The target is a DUF6894 domain-containing protein from Methylobacterium, possibly just one domain of it, and the binder is a 119-residue nanobody.

Target sequence: MRLMARYFFDVHDSQVTTLDEYGAECADRAAVADEALRVLCEIAGDWPQRHLHHGLRVTVRDGSGHIVHAASIQLSAQWLDEDRPATTPSTRTSGIAA

Starting nanobody: QVQLVESGGGLVQAGGTLKLSCAASGSDFELGSMAWYRQAPGKQRELVASIRSRDRTYYADSVKGRFTISKDNAENTLYLRMNSLKPEDTAVYYCKALVLRGGRYGLYWGQGTQVTVSS

Structure prediction before any mutation:
């Protein structure tokens, strides 16, 4: 039998912070760390264009409100062929939308 | 607000089949990744299966080949078809969804549905 505790996974997206109102029960610190990474990867994977060239960070609060863990992810992407001599007019490069 | 409601649980004999549903409702939201978790008495909640917004799926080893996760984007509904059920699958099954609403992210959970597999 394990003692479960509830942790809250707050998401920090540039200037916006979303507090986790539900939380998740975790048995140990490894479970807390895994859930923090899963949240980051789910957000980045679901909406990659929103987080391109921006950091995402999760902070984890315990039941007393103390921050006990943090994780982050950074997405970047770039076209590597935009240095080549043009073979056709390059309106196909849709650049990074900001 | 977004609400998740599970249904489809029940009592079934070993070897049987169940199909769980999780309906997401609310106004002005976009669903991301969704997942099924389960929790048996005295055990920690574990991930059973997940599906990302681009239909990439994951299954826990204990259910791979027996369970199928799917979603209906038009109805905002997540499904779990459970075949070849075993007594070890007995648990409360919870739906989780990642939601984007008004530029904010939310992780939402349903209240759970009981699945009991008798030998």
């Amino acid at each position: 039998m394990r003692l479960m505790a509830r942790y809250f996974f707050d998401v920090h997206d540039s200037q916006v912070t979303t507090l986790d109102e539900y939380g998740a029960e975790c048995a140990d610190r490894a479970a807390v760390a895994d859930e923090a990474l899963r949240v980051l990867c789910e957000i980045a994977g679901d909406w990659p264009q929103r987080h391109l060239h921006h950091g995402l960070r999760v902070t984890v609060r315990d039941g007393s409100g103390h921050i006990v863990h943090a994780a982050s992810i950074q997405l970047s992407a770039q076209w590597l062929d935009e240095d080549r001599p043009a073979t056709t007019p390059s309106t196909r490069t849709s650049g990074i939308a900001a | 607000q977004v609400q998740l409601v599970e249904s489809g649980g029940g009592l079934v004999q070993a070897g049987g089949t169940l199909k769980l549903s999780c309906a997401a409702s609310g106004s002005d939201f976009e669903l991301g990744s969704m997942a099924w978790y389960r929790q048996a008495p005295g055990k920690q909640r574990e991930l059973v299966a997940s599906i990302r917004s681009r239909d990439r799926t994951y299954y826990a080893d204990s259910v791979k080949g027996r369970f199928t996760i799917s979603k209906d984007n038009a109805e905002n509904t997540l499904y779990l078809r459970m075949n070849s059920l075993k007594p070890e699958d007995t648990a409360v099954y919870y739906c989780k969804a990642l939601v984007l609403r008004g530029g904010r992210y939310g992780l939402y959970w349903g209240q759970g549905t009981q699945v009991t597999v008798s030998s």

The site centers on a helical stretch of the target from R38 to H51, including the acidic E42 and D46 and the loop residue W47, with strand residues such as V11, D13 and V16 alongside. The nanobody starts with E30 and S33 of CDR1 near target W47 and D46, while L98, L100, Y105 and L107 of CDR3 cover much of the rest. Numbering is sequential along each chain, not an antibody scheme. Every structure and outcome here is computed, and nothing has been measured.

## Variant 1: E30T

After E30T, the predicted interface is about as stable as before. In CDR1, E30 hydrogen-bonds to target W47 and rests against it, whereas the shorter threonine only grazes it. That contact appears dispensable, and the starting design stays.

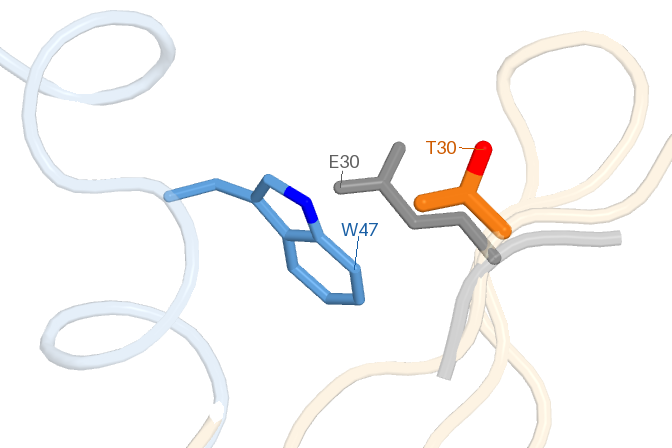
E30T beside target W47, with the old side chain in gray, the new one in orange and target residues in blue. Here and below, any dashes link polar atoms that lie close in one sampled model; the text goes by what most predictions agree on, which may be fewer bonds.

## Variant 2: S53R

With S53R, modelled binding moves upward. The CDR2 serine hardly reaches target G45 and D46. Arginine lies against D46 and W47 and hydrogen-bonds with D46, both from its own backbone and to the target's. The longer side chain seems to fill space that serine leaves empty. This becomes the best design so far.

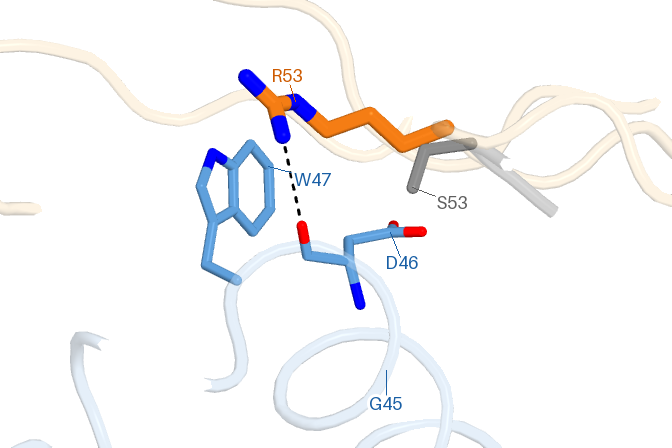
S53R with target G45, D46 and W47.

## Variant 3: K96H and G103R

With K96H and G103R in CDR3, the complex is predicted to form more readily. K96, which by now has a salt bridge to target E35, gives way to a histidine that only brushes target R38. R103 leans on target V16, which glycine scarcely reached. Removing a positive charge near R38 could help, as could the added packing, but this pair cannot separate them. Both changes carry forward.

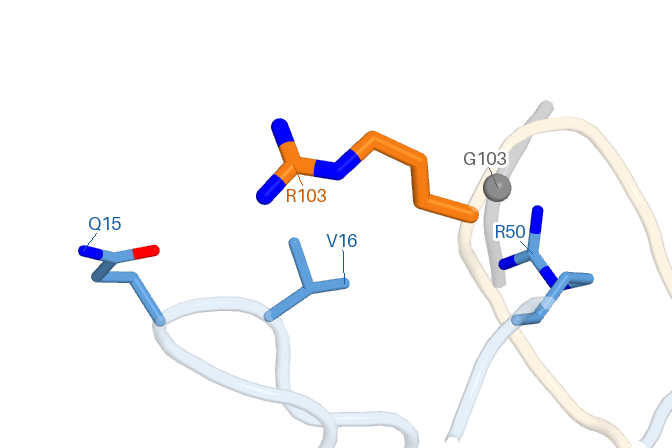
G103R with target Q15, V16 and R50.

## Variant 4: R53S and L107I

For R53S with L107I, expected affinity shows a large decline from the best design so far. Serine gives up the arginine's hydrogen bonds and packing around target D46 and W47. In CDR3, isoleucine sits on target V39 just as leucine does, and framework Y37 gains a hydrogen bond to target R38. The visible loss is at 53, though isoleucine's branching may also cost something. Neither is kept.

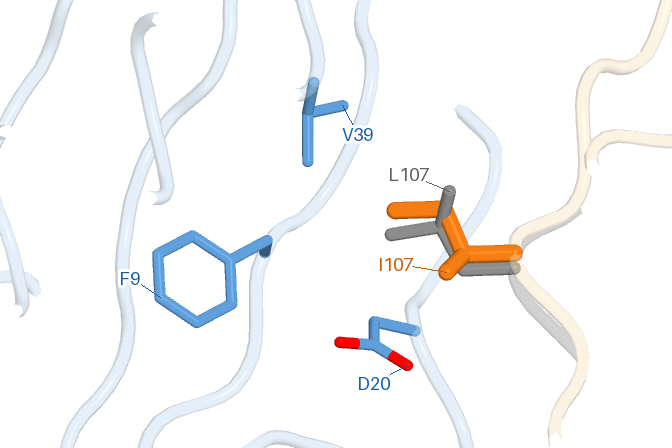
L107I with target F9, D20 and V39.

## Variant 5: R103S and Y105F

The variant with R103S and Y105F may well bind less tightly, by prediction, than the best design so far. Serine loses the packing on target V16. Phenylalanine keeps most of the CDR3 tyrosine's contacts, including target V11, I43 and W47, but without a hydroxyl it loses the hydrogen bonds to R50 and H51. Those are a likely cause, although the changes are not separated. Both are dropped.

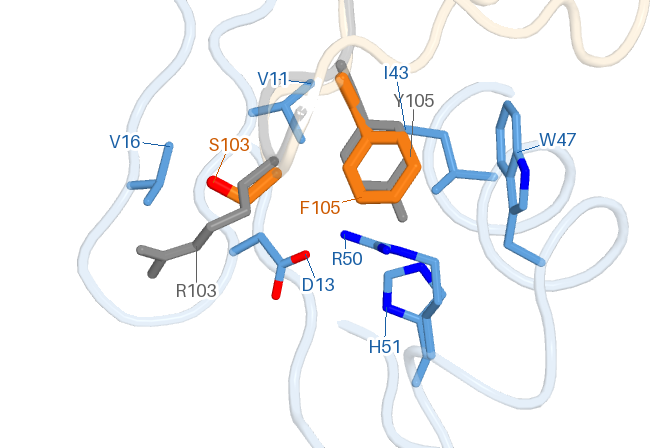
Y105F and R103S with target V11, D13, V16, I43, W47, R50 and H51.

## Variant 6: R53F

The modelled interface after R53F is plausibly as stable as before. Phenylalanine trades the arginine's contacts with target D46 and W47 for packing on G45, while the binder's R52 moves its salt bridge from D46 to E42. Bulk at 53 can apparently stand in for the hydrogen bonds. R53 stays.

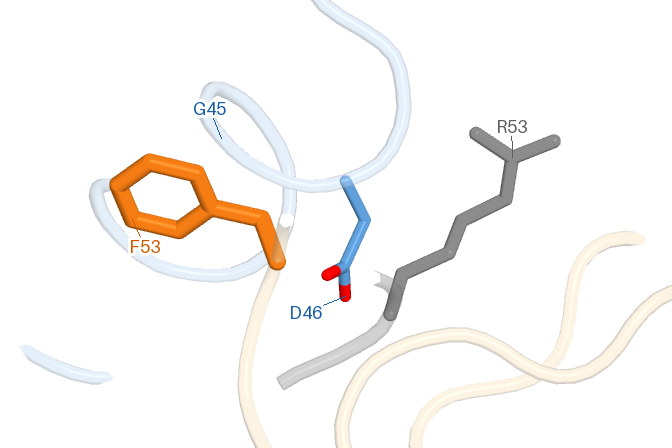
R53F with target G45 and D46, the old binder laid onto the new pose.

## Variant 7: L100Y

With L100Y, the model has binding moving sharply downward. The CDR3 leucine nestles against target W47 and R50. Tyrosine leaves R50 for D46, and the binder's E30 and L98 both lose their hold on W47. New hydrogen bonds elsewhere do not compensate, which suggests the ring is too large for this spot. Leucine is retained.

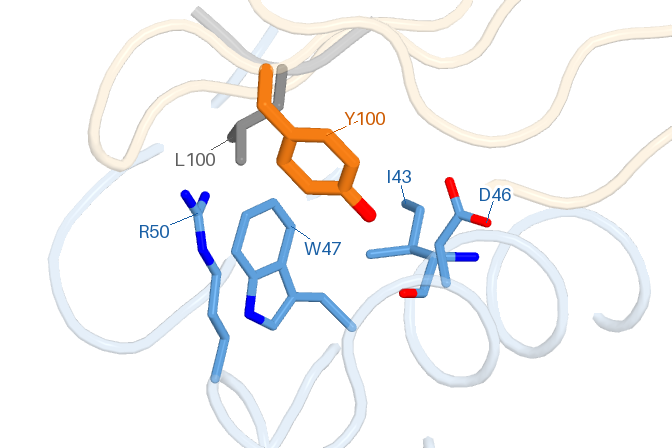
L100Y with target I43, D46, W47 and R50.

## Variant 8: R53S

Upon R53S, the complex is predicted to form less readily. Serine is left at the edge of target D46, without the arginine's packing or hydrogen bonds. The drop is smaller than in variant 4, so L107I probably added to that one. R53 stays.

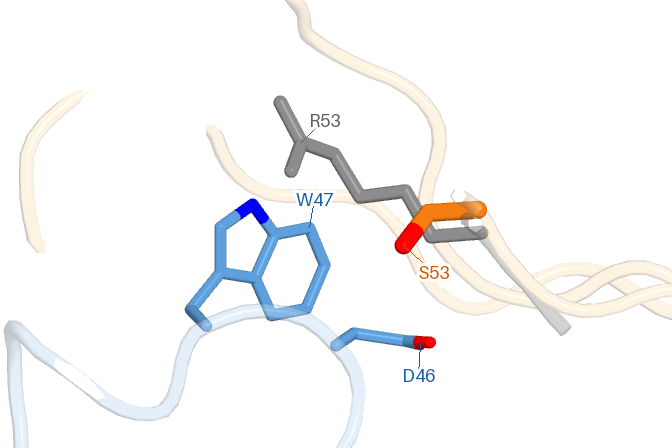
R53S with target D46 and W47.

## Variant 9: S33T and L107Y

For S33T with L107Y, predicted affinity improves on the best design so far. Threonine keeps the serine's hydrogen bonds to target D46 and adds packing on E42. Tyrosine still covers target V39, and also packs against and hydrogen-bonds to E42. The binder's R52 and R53 each give up a polar contact with D46, but better coverage of E42 seems to outweigh that. Both changes carry forward, with the credit unresolved.

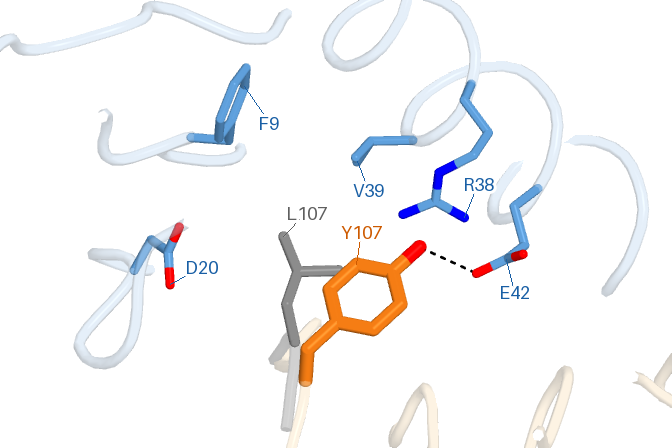
L107Y with target F9, D20, R38, V39 and E42.

## Variant 10: R53K

On its own, R53K is expected to bind about as tightly as the best design so far. Lysine reproduces the backbone hydrogen bond to target D46 and the packing on D46 and W47, so arginine's guanidinium group looks unnecessary. With no gain, R53 remains.

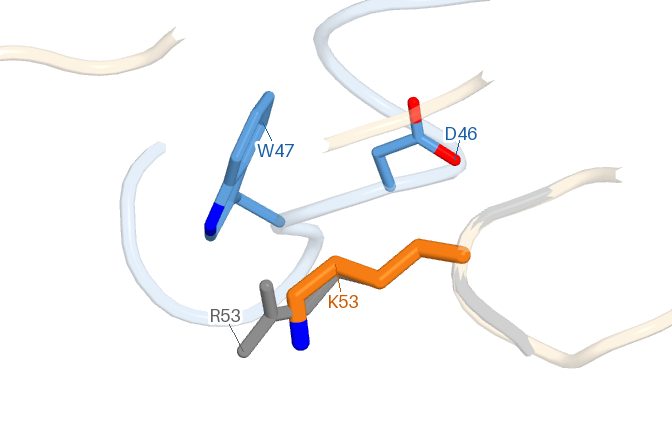
R53K with target D46 and W47.

## Variant 11: R53V and L98Y

After R53V and L98Y, the predicted interface is much less stable. Valine retains only packing on target D46. Tyrosine at 98 keeps the leucine's contacts with target E42, I43 and W47 and reaches R38 and V39, but the binder's Y107 loses V39 and its hydrogen bond to E42. Crowding between the tyrosines and the shorter side chain at 53 may both contribute. Neither is kept.

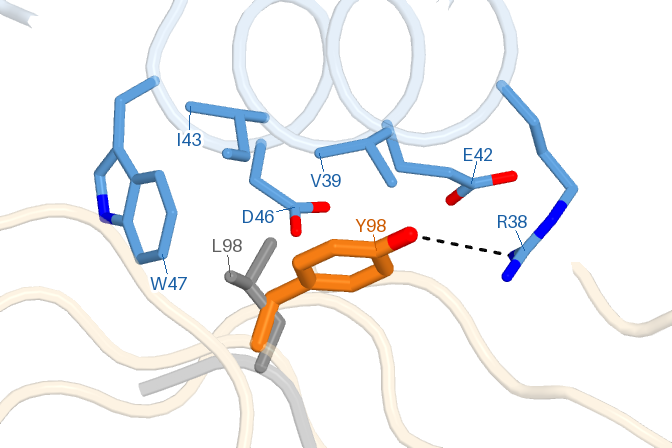
L98Y with target R38, V39, E42, I43, D46 and W47.

## Variant 12: T33Y

Per the model, T33Y moves binding downward. Tyrosine preserves the packing on target E42 and the backbone hydrogen bond to D46, but loses the side-chain bond to D46. Serine and threonine can both place a hydroxyl close to the backbone, whereas tyrosine probably holds it too far out. New polar contacts in CDR3 do not make up the difference, and T33 stays.

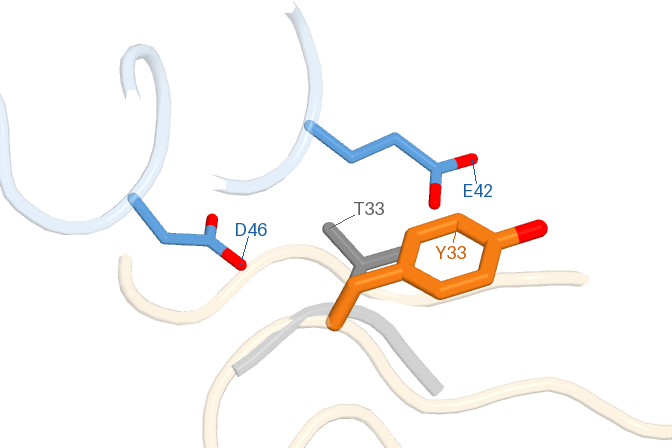
T33Y with target E42 and D46.

## Variant 13: Y107N

With Y107N, the modelled complex forms far less readily. Asparagine only skims target D20, Y22, R38 and V39, losing the ring's packing and its hydrogen bond to E42. The binder's R53 also loosens from D46 and W47. A small polar group seems a poor cover for hydrophobic V39, and Y107 is retained.

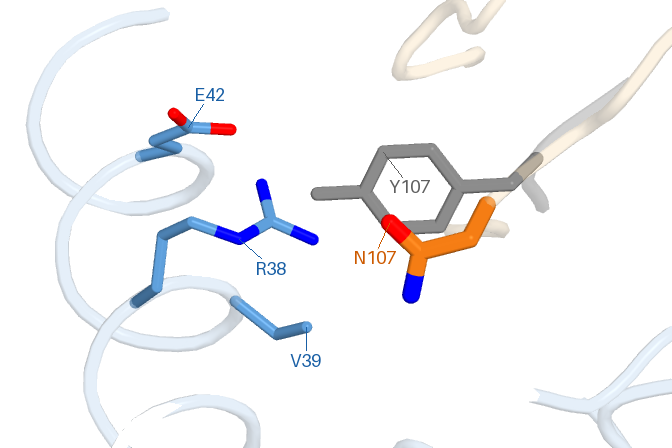
Y107N with target R38, V39 and E42.

## Variant 14: R52Y and Y105G

For R52Y with Y105G, expected affinity declines steeply, and the model cannot place the binder reliably. R52 in CDR2 has only marginal contact with target E42 and D46, whereas Y105 bridges the target's strands and helical stretch. Losing that ring is the likelier cause, but there are no trustworthy new contacts to confirm it. Both are dropped.

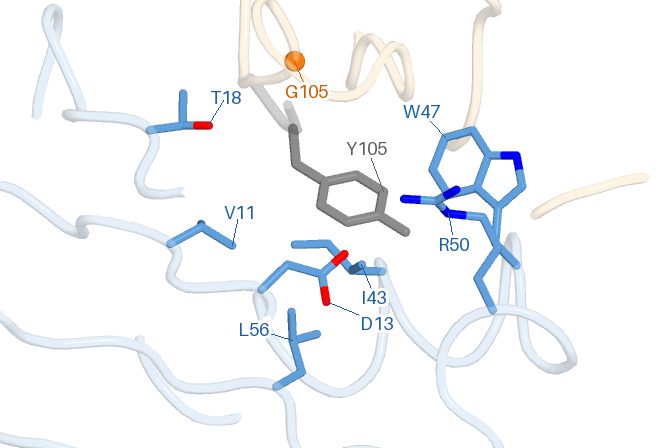
Y105G with target V11, D13, T18, I43, W47, R50 and L56, the variant laid onto the earlier design's pose.

## Variant 15: T33S and L100I

Together, T33S and L100I may well give weaker predicted binding than the best design so far. Serine still touches target E42 but loses the hydrogen bonds to D46, and isoleucine no longer packs on W47 and R50. Since serine made those bonds in earlier designs, the branched isoleucine may be shifting the fit, though neither change is isolated. Neither is kept.

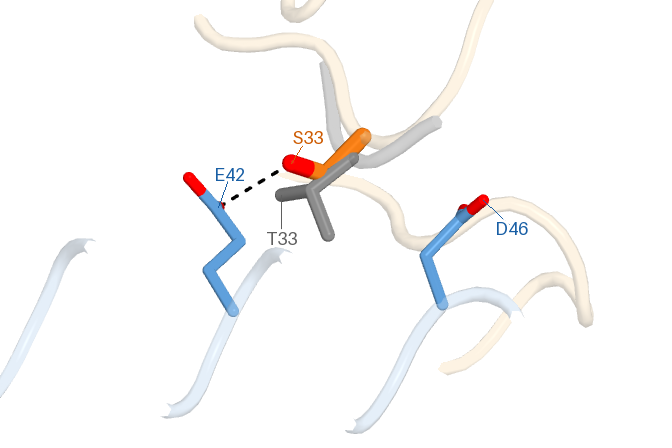
T33S with target E42 and D46.

## Variant 16: R103G

The computed interface after R103G is about as stable as before. Glycine gives up the packing on target V16 at no evident cost. That points toward K96H as the useful change in variant 3 and Y105F as the costly one in variant 5, although the background has changed since. R103 stays.

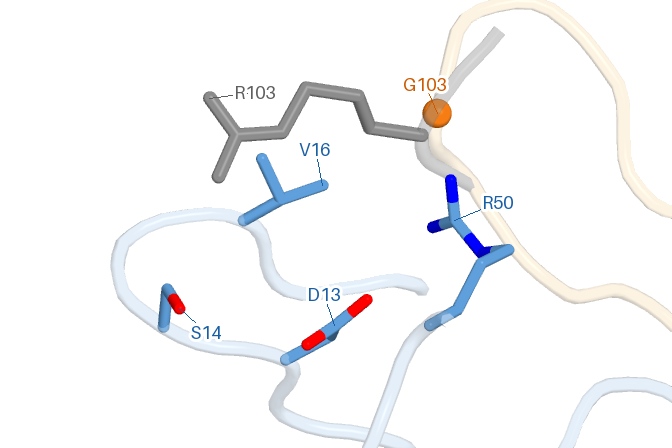
R103G with target D13, S14, V16 and R50.

## Variant 17: L100I and Y108D

With L100I and Y108D, modelled binding falls a long way, and no dependable pose emerges. L100 normally sits on target W47 and R50, while Y108 in CDR3 only brushes target Y22. Variant 15 held a pose with isoleucine, so the aspartate may add damage, perhaps by disturbing the loop, but the contacts cannot say. Both are dropped.

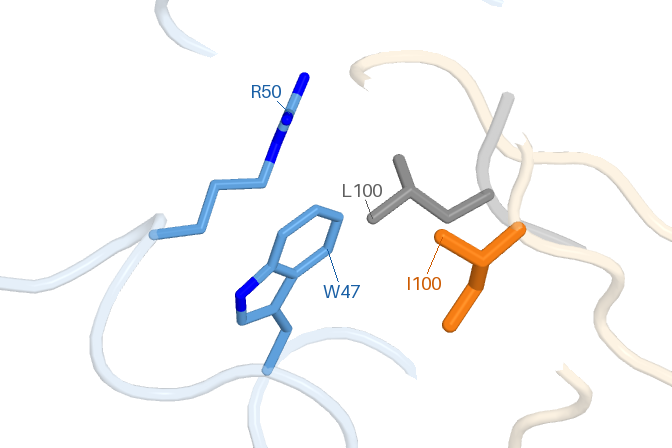
L100I with target W47 and R50.

## Variant 18: G32R and L100R

Upon G32R and L100R, the complex is predicted to form much less readily. R32 in CDR1 gains a salt bridge to target D46, but its neighbor T33 loses its hydrogen bonds there. R100 keeps target W47 and loses R50, and the binder's R103 ends up near that like charge. The salt bridge apparently cannot repay the disruption, whichever change causes it. Neither is kept.

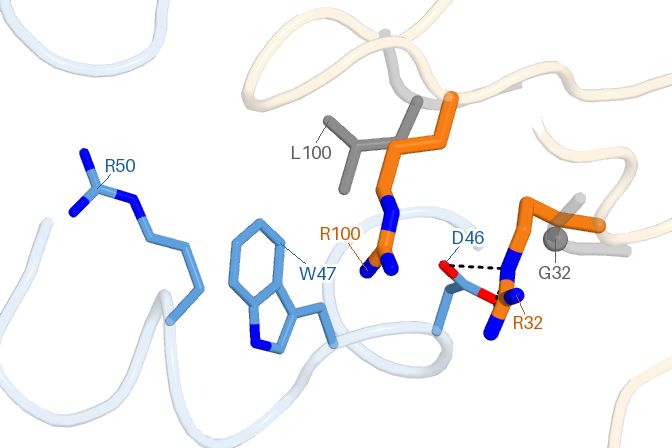
L100R and G32R with target D46, W47 and R50.

## Variant 19: Y107H

For Y107H, predicted affinity shows a large decline. Histidine stays on target V39 and hydrogen-bonds to the backbone of F9, but it loses E42, as does the binder's T33. Leucine managed here without E42, so histidine's greater polarity may matter as well as its shorter reach. Y107 stays.

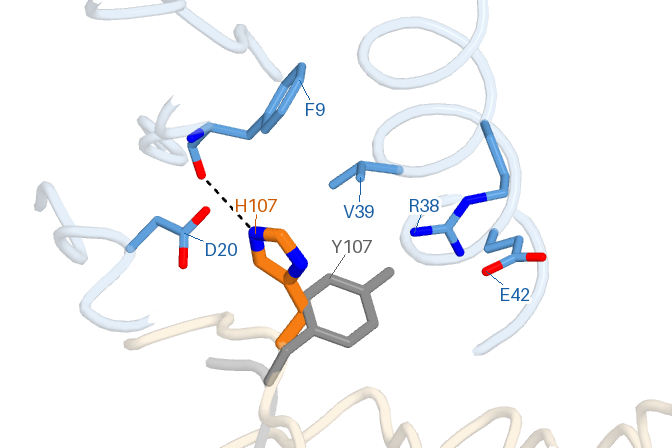
Y107H with target F9, D20, R38, V39 and E42.

## The final design

The best design overall is variant 9, carrying S33T, S53R, K96H, G103R and L107Y. It is predicted to bind far better than the start, with a confidently modelled interface.

Final sequence: QVQLVESGGGLVQAGGTLKLSCAASGSDFELGTMAWYRQAPGKQRELVASIRRRDRTYYADSVKGRFTISKDNAENTLYLRMNSLKPEDTAVYYCHALVLRGRRYGYYWGQGTQVTVSS

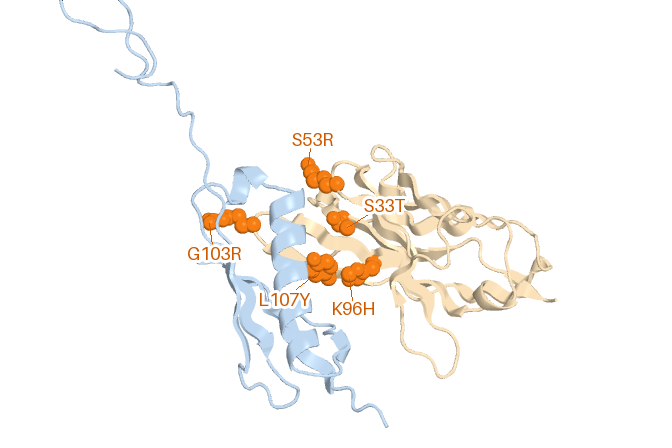
The whole final complex, with the target in pale blue, the binder in pale orange and side chains that differ from the start as orange spheres.

## What this target wants

The predictions favor a CDR3 that fits closely around target V39, E42, I43 and W47. Binder position 107 does best with tyrosine, covering V39 and hydrogen-bonding to E42. Position 100 favors leucine against W47 and R50. Tyrosine at 105, with its ring among V11, I43 and W47 and its hydrogen bonds to R50 and H51, and leucine at 98 also look worth keeping, though their replacements were only tried in pairs.

Around target D46, the predictions favor a small hydroxyl side chain at binder position 33 and a large side chain at 53, where arginine, lysine and phenylalanine fare alike. Histidine at 96 is plausibly helpful, while positions 30 and 103 tolerate the smaller residues tried.

The models argue against tyrosine at 33 or 100, asparagine or histidine at 107, and serine at 53. They also caution against adding a salt bridge or hydrogen bond if it displaces existing contacts with target E42, D46 and W47.